# Editing a nanobody against a Planctomycetia FHA domain-containing protein

The target is an FHA domain-containing protein from Planctomycetia.

Target sequence: MNARLVPTDGGPPIDLVKDLSVVGRDADCEVQLDHKSVSKQHCVLVKTEGLILVRDLGSTNGTRVNNTRVRRAALMPNDTLSVANVKFTVKFGEELEREMAAAEAPRKAGGPTPLRRNALPDVYPD

Starting nanobody, numbered sequentially along the chain: QVQLVESGGGVVQPGRSLRLSCAASGSGLEILLMGWYRQAPGKQRELVASINLITGRTNYADSVKGRFTISRDNSKNTMYLQMNSLKPEDTAVYYCYAIFADAEDDEGDEFFRYWGQGTQVTVSS

The two are predicted to dock like this:
Amino acid sequence: MNARLVPTDGGPPIDLVKDLSVVGRDADCEVQLDHKSVSKQHCVLVKTEGLILVRDLGSTNGTRVNNTRVRRAALMPNDTLSVANVKFTVKFGEELEREMAAAEAPRKAGGPTPLRRNALPDVYPD
Amino acid sequence: QVQLVESGGGVVQPGRSLRLSCAASGSGLEILLMGWYRQAPGKQRELVASINLITGRTNYADSVKGRFTISRDNSKNTMYLQMNSLKPEDTAVYYCYAIFADAEDDEGDEFFRYWGQGTQVTVSS
Repeated sequence: MNARLVPTDGGPPIDLVKDLSVVGRDADCEVQLDHKSVSKQHCVLVKTEGLILVRDLGSTNGTRVNNTRVRRAALMPNDTLSVANVKFTVKFGEELEREMAAAEAPRKAGGPTPLRRNALPDVYPD
Repeated sequence: QVQLVESGGGVVQPGRSLRLSCAASGSGLEILLMGWYRQAPGKQRELVASINLITGRTNYADSVKGRFTISRDNSKNTMYLQMNSLKPEDTAVYYCYAIFADAEDDEGDEFFRYWGQGTQVTVSS
């Protein structure tokens, strides 16, 4: 599943390539944000079966979804994600796929993207 | 312990409607999101609709937009999927799911996806 963080200040979009992406100031983060207000490991974004989840990793300045501070949340397409004071519009789902298909480029339109092992355990009914 | 109980599936003719219900029961966990996946024979499971229980915001697969409506009863941890204008392509097992947060889990995973047992929806003439 394709997903992007689109900076609200007009910077370039950031693709969420992995199913689990750590966001933070640390150089080893999958999404590195070089801002002093951002904790070294600030939050994690989890892509799983068409969903995006966010978990704050004990950040100093907080993680917010649509201006509400959260420890954990589910994201919807076009939500505003704030990592400290750095804000993004979250893009994913079929709207993003249509936007990407409209872009001029050779695209490999694969079949349905195989669901990947994620960090989210599944619990089935007894 | 969390349990998810679906109801409302069945066999209907094309163009008809069904309403699925999913009731969540359990204690000690925060429900972040509920919705439905479906799986047709020989296909991968796909997301149909989801609703954020805190904000009420919804998301739908393109194949069901305008025909299906997900909603919730805020007082009962119950969600509904109204399925109108059903097509043979909608034939599948529909699984209710819920995303929970559990702060007591010592693993690196703080999210759990709970599944119902599934309810069959068959659309055929």

The structures and effects below come from a structural model, so they are plausible predictions that nobody has measured.

## R57M + A101Y

In CDR2, R57 lies against target M76, hydrogen-bonds to the P77 backbone and forms a salt bridge with D79. A101 in CDR3 rests on target R72.

The mutant ranks far worse than the starting design, and the model cannot place it reliably. Methionine gives up the polar contacts and tyrosine may be too bulky, but either edit could be responsible.

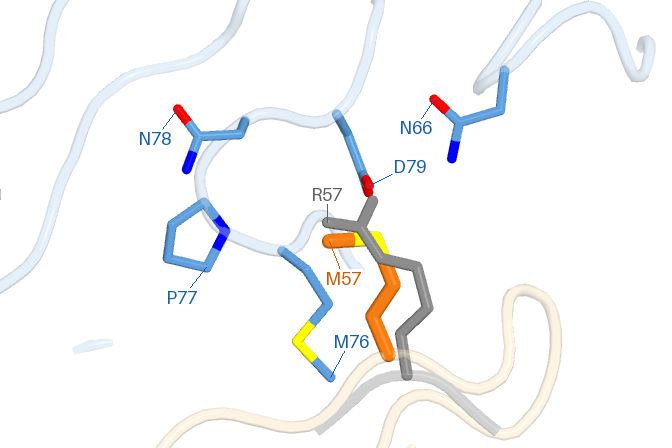
R57M on the parent's pose near target M76, P77 and D79, with the old side chain gray, the new one orange and target residues blue. Throughout, dashed lines are the polar contacts of just the one model drawn; the text follows the consensus of the predictions, so the two can differ.

## L33Q + G108I

L33 in CDR1 sits against target L51 and A74, while G108 in CDR3 only grazes target R55.

Computed binding drops sharply, and no dependable pose emerges. Glutamine puts a polar amide on a hydrophobic patch, and isoleucine restricts a flexible loop position. Both are plausible costs.

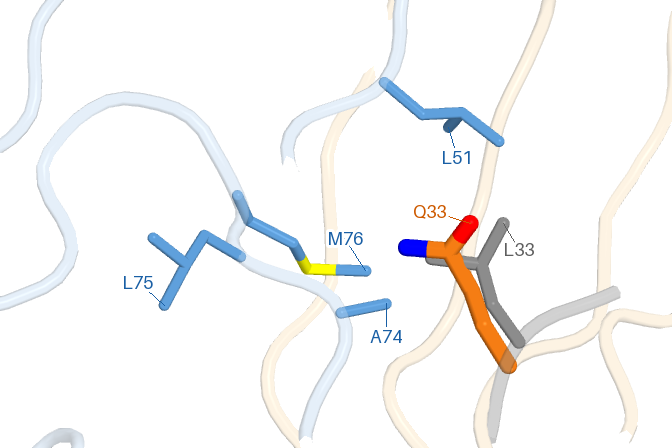
L33Q beside target L51, A74 and M76.

## A103I + D109F

Both positions are in CDR3. A103 brushes target R71 and R72, and D109 has no lasting contact.

The pair is predicted to be harmful, and its pose is uncertain. The old contacts explain little, though losing an acid near an arginine-rich surface could matter.

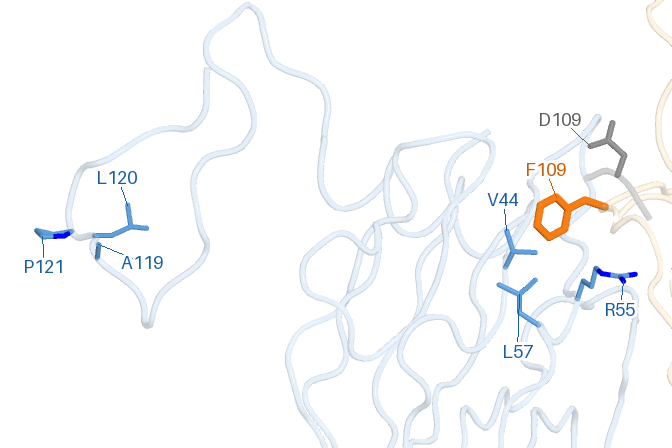
D109F with target R55, L120 and P121.

## R113H

R113 in CDR3 hydrogen-bonds to target T48 and forms salt bridges with E49 and D122. It also touches L120 and pairs its backbone with P121 and V123 in the target's tail.

This mutant ranks better and becomes the parent. H113 rests against T48 without the old salt bridges or tail contacts. Binder Y97 and W115 now touch target E49, while binder R45 loses its salt bridge to E49 and I99 leaves target L51. A compact ring probably fits beside T48 better than a long arginine.

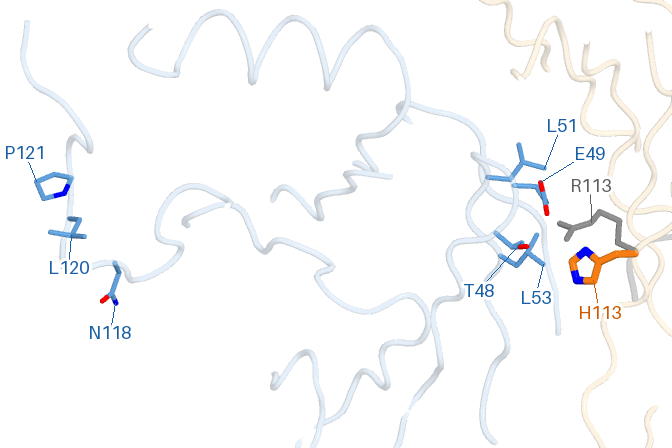
R113H among target T48, E49, L120 and P121.

## L32R + I99W + E110Y

L32 in CDR1 contacts target A73. In CDR3, I99 sits on target L53 and E110 skims R55.

The combination ranks far worse, with no trustworthy placement. Arginine brings positive charge toward target R72, tryptophan may crowd L53, and tyrosine removes an acid near R55. The damage cannot be assigned to one edit.

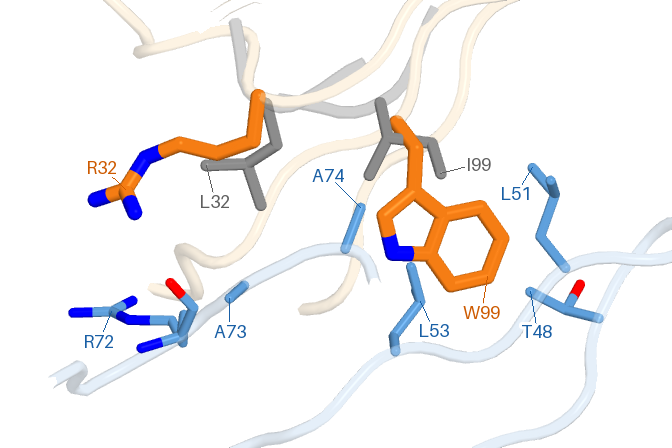
I99W and L32R, laid onto the parent's pose, near target L53, R72 and A73.

## A101L + D102Y

These CDR3 neighbours both face target R72, with A101 resting on it and D102 making only glancing contact.

Computed binding goes down. L101 still meets R72, and Y102 finds no stable partner. The added bulk apparently buys nothing, although the contacts do not reveal a specific fault.

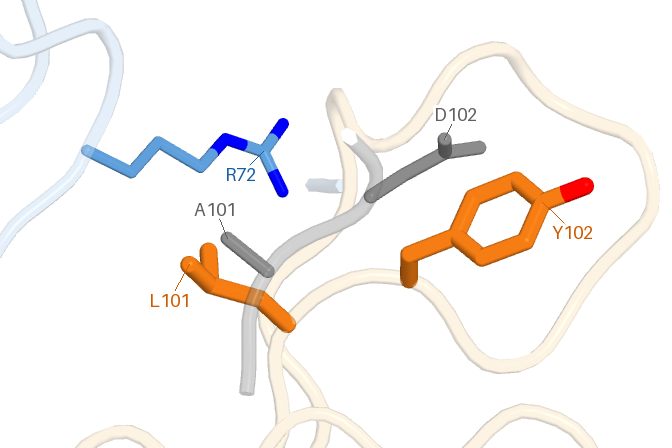
A101L and D102Y beside target R72.

## F111L

F111 in CDR3 lies against L53 and R72 on the target's strands.

This single edit is predicted to be very harmful, and the model no longer settles on a pose. Leucine is still hydrophobic, so the ring's size and shape probably matter. A flat aromatic face can cover a leucine while also lying along an arginine.

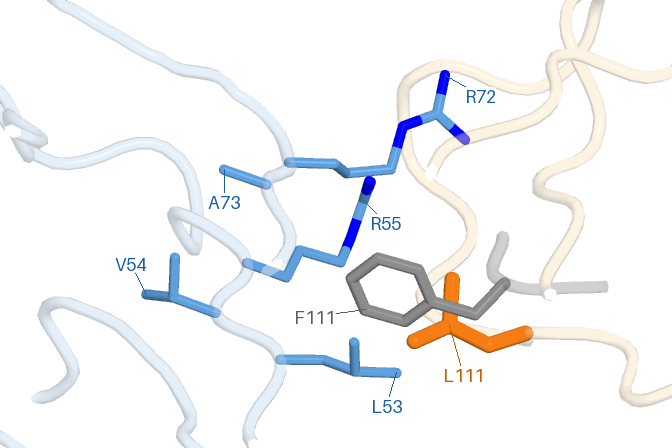
F111L near target L53, R55 and R72.

## N52D

N52 in CDR2 hydrogen-bonds to the backbone of target A74 and touches M76.

The mutant ranks worse. D52 hardly reaches either residue, and binder R57 loses its hydrogen bond to target P77, although binder R45 regains its salt bridge with E49. Aspartate is about the size of asparagine, so the likely problem is a charged group that cannot donate a hydrogen bond, placed beside a nonpolar patch.

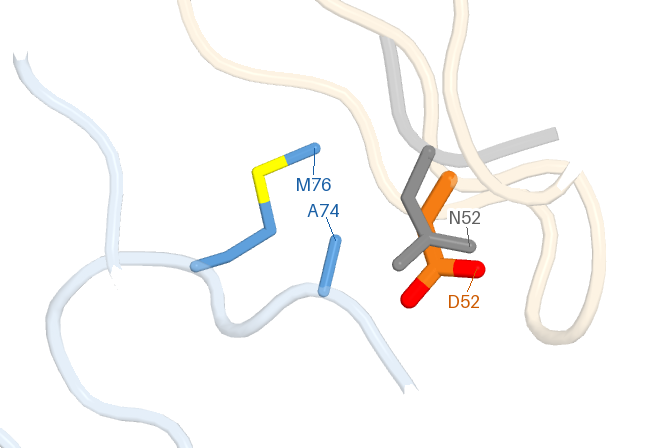
N52D next to target A74 and M76.

## N52S + E107N

The parent's N52 again starts from its contacts with target A74 and M76. E107 in CDR3 has no consistent partner.

Computed binding goes up, and both edits are carried forward. S52 keeps the A74 hydrogen bond and the M76 contact, while N107 stays clear of the target. Binder T55 gains target V65, and L32 leaves target A73. A smaller neutral residue may let CDR2 settle closer, but the charge removed at 107 could also contribute.

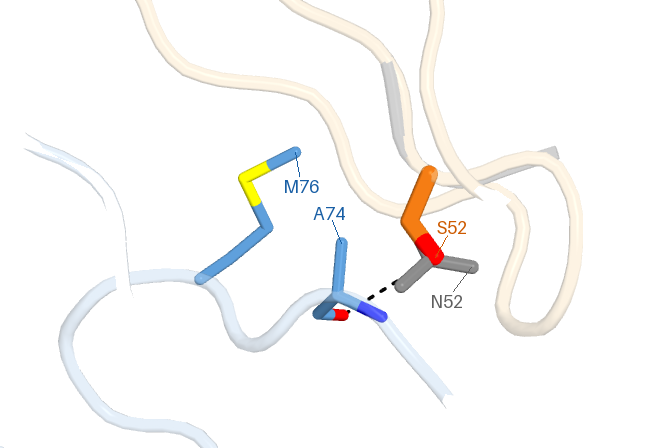
N52S near target A74 and M76, with the old binder laid onto the new pose.

## I99V

I99 in CDR3 leans on target L53, and valine shortens it by one carbon.

The edit is predicted to be harmless, but with no gain the parent stays. V99 still reaches L53, suggesting that either branched side chain is enough. Binder S52 loses its hydrogen bond to target A74 at no evident cost.

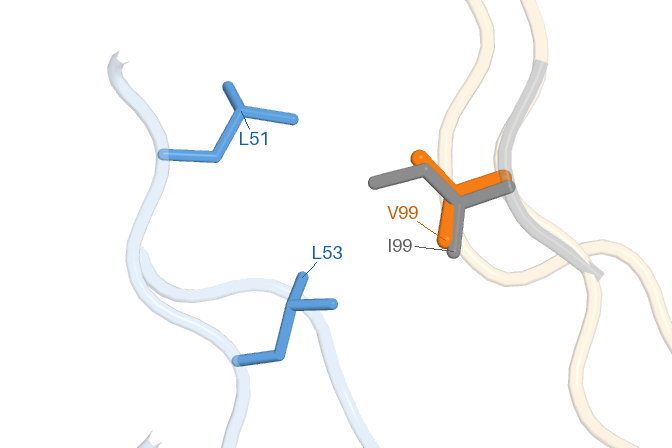
I99V beside target L51 and L53.

## R57S + D102F + Y114A

R57 contacts target M76, the P77 backbone and D79. D102 hydrogen-bonds to target R72 through its own backbone, and Y114 in CDR3 makes no sustained contact.

This mutant ranks better and becomes the parent. S57 hydrogen-bonds to target N66 and D79 while still touching M76, and F102 keeps the backbone bond. A114 remains unengaged. Binder H113 gains contact with target E49 as W115 loses it, and the S52 bond to target A74 disappears. Serine's short-range hydrogen bonds are an attractive explanation, but the three edits share the credit.

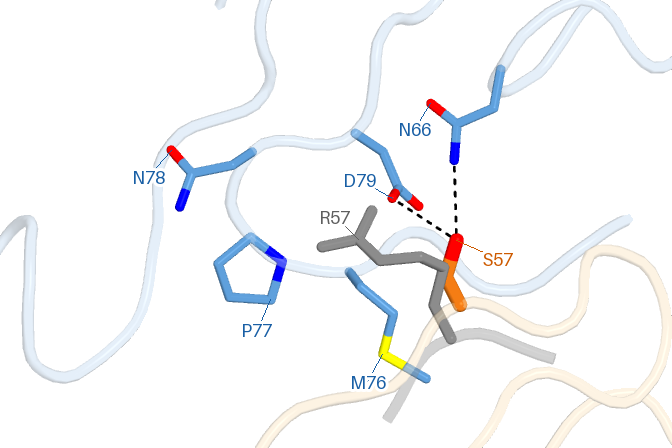
R57S among target N66, M76, P77 and D79.

## T58I + A101P + H113N

T58 in CDR2 lightly touches target M76, and A101 rests on target R72. H113 hydrogen-bonds to target T48 and lies against E49.

Together the edits are predicted to be harmful. The pose shifts, and N113 loses T48, only brushing E49 and P121. I58 and P101 keep their predecessors' contacts. Binder E104 gains a salt bridge with target R71, while E30 loses one with R72. Losing the T48 contact may be the cost, or proline may be reshaping CDR3.

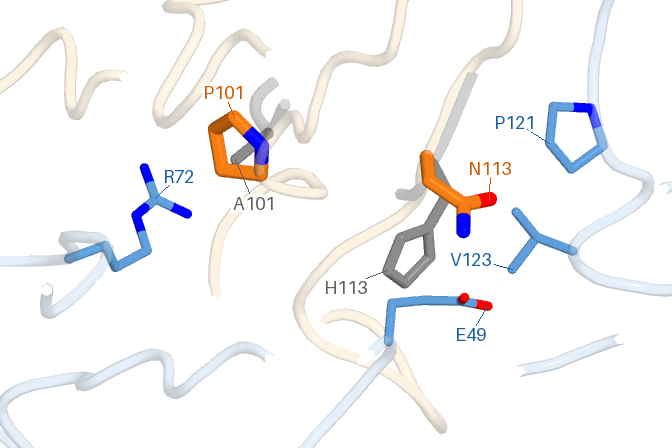
H113N and A101P near target E49, R72 and P121, with the old binder laid onto the new pose.

## I54V + A103I

I54 in CDR2 covers target V70 and A73. A103 sits at the fringe of target R71 and R72.

Computed binding is essentially unchanged, so neither edit is kept. V54 holds only A73, and I103 just skims R72. Since isoleucine is tolerated here, D109F becomes the likelier culprit in the earlier A103I + D109F mutant, although the parent differs.

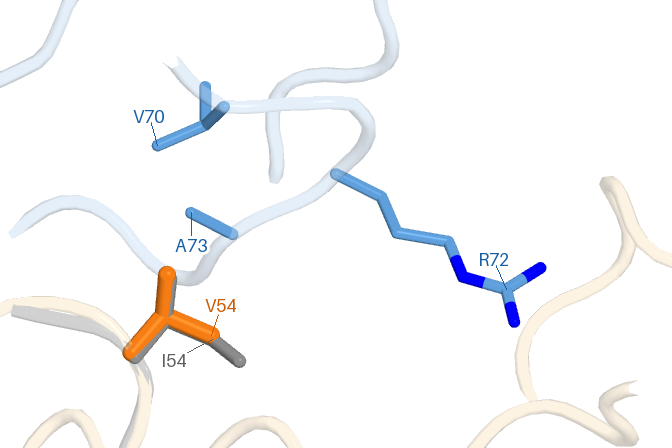
I54V with target V70, R72 and A73.

## D105Q

D105 in CDR3 makes only marginal contact with target R71.

The mutant ranks level with the parent, which stays. Q105 is just as marginal, and binder H113 loses its contact with target E49. This acid seems too loosely engaged for its charge to count.

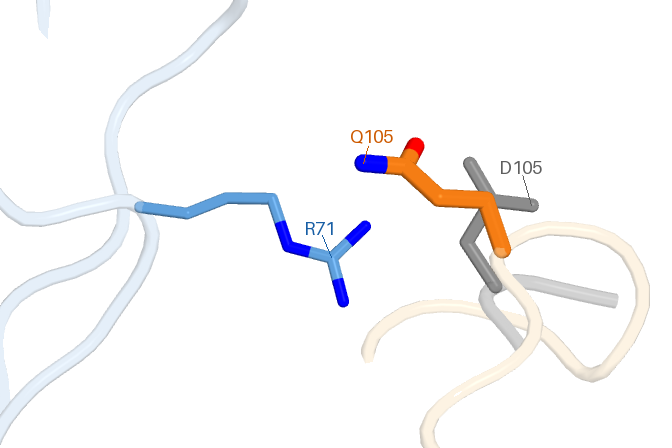
D105Q near target R71.

## I54V

Here the edit is made alone, trimming the isoleucine that contacts target V70 and A73.

It is predicted to be neutral and is not adopted. V54 reaches both residues this time, so the small hydrophobic patch appears to accept either side chain.

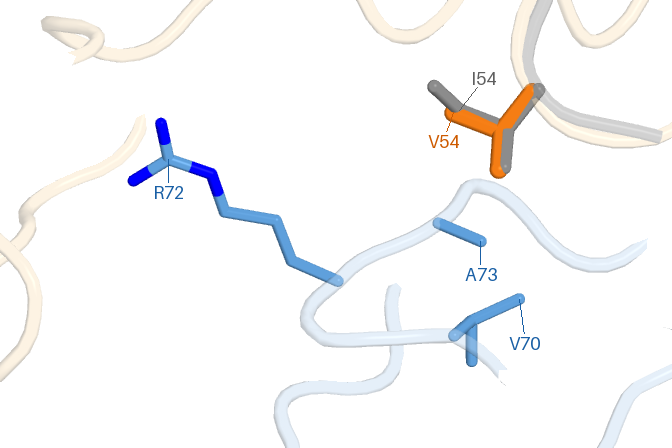
I54V on its own, beside target V70 and A73.

## S57R + D105N + H113R

Two of these edits restore starting arginines. S57 bonds to target N66 and D79 and touches M76, H113 engages target T48 and E49, and D105 grazes target R71.

Computed binding falls. R57 recovers its P77 hydrogen bond and D79 salt bridge but lacks N66. R113 pairs with E49 but lacks T48, and N105 drifts out of contact. Binder F111 adds target V46 and R55. The new salt bridges do not rescue the mutant, which fits the earlier preference for histidine at 113.

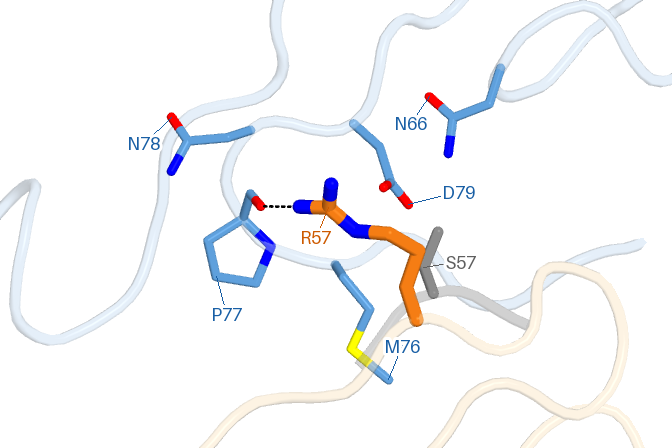
S57R with target N66, M76, P77 and D79.

## I54E + S57R + F111V

I54 lies on target V70 and A73, S57 engages target N66, M76 and D79, and F111 spans target L53 and R72.

The mutant ranks far worse. E54 keeps only A73, R57 only D79, and V111 only L53. Binder T55 loses target V65 and F102 loses its bond to R72, while W115 returns to target E49. Removing the ring at 111 could be enough, given F111L, but a charge against V70 and the long arginine may add to the damage.

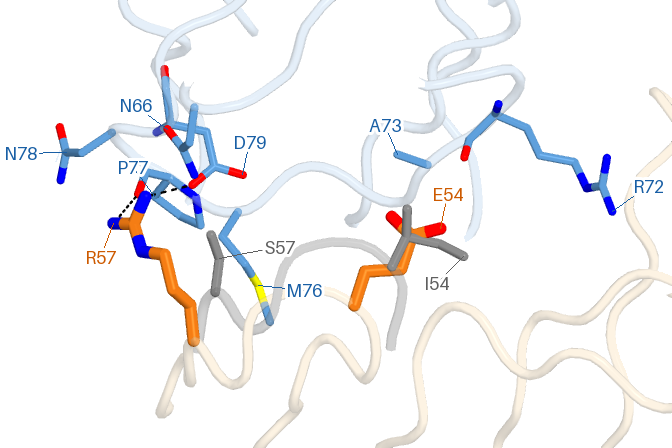
S57R and I54E near target N66, A73, M76 and D79.

## The resulting design

The best design carries N52S + R57S + D102F + E107N + R113H + Y114A. It ranks far better than the start, and its predicted interface is moderately confident.

Final sequence: QVQLVESGGGVVQPGRSLRLSCAASGSGLEILLMGWYRQAPGKQRELVASISLITGSTNYADSVKGRFTISRDNSKNTMYLQMNSLKPEDTAVYYCYAIFAFAEDDNGDEFFHAWGQGTQVTVSS

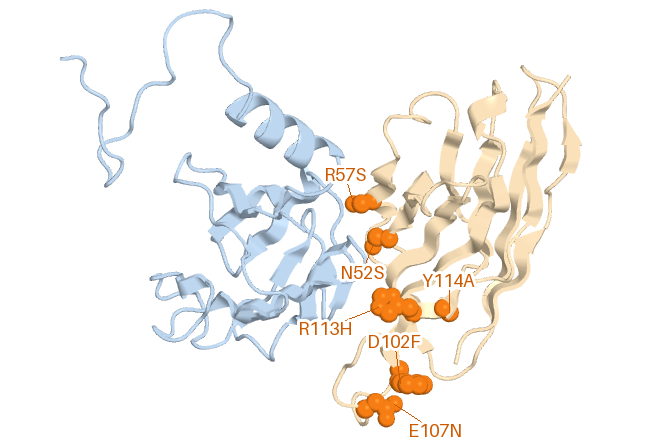
The final complex, with the target pale blue, the binder pale orange and the side chains that differ from the start as orange spheres.

## What this target wants from a binder

The predictions favor hydrophobic cover over the target's strands. The clearest case is the aromatic ring of binder F111 across target L53 and R72. Binder L33 covers target L51, A74 and M76, while isoleucine or valine serves both at binder 99, on target L53, and at binder 54, on target V70 and A73.

Around that core, compact polar side chains are favored. Histidine at binder 113 meets target T48 and outranks arginine in a direct comparison. Serine at 57, bonding to target N66 and D79, and serine at 52 also look suitable, though both arrive with other edits.

Acids complement the target's arginines in the final model: binder E30 pairs with R72, D109 with R55, R71 and R72, and framework D62 with R98. None is tested alone, so keeping them is a precaution. Binder 103 and 105 look tolerant.

The predictions argue most directly against replacing F111 with a smaller aliphatic residue or putting aspartate at 52. On evidence from combined edits only, they also discourage polar or charged residues at 33 and 54, tryptophan at 99, anything larger than alanine at 101, and arginine at 32 or 57. An extra salt bridge is not, by itself, a sign of better predicted binding to this target.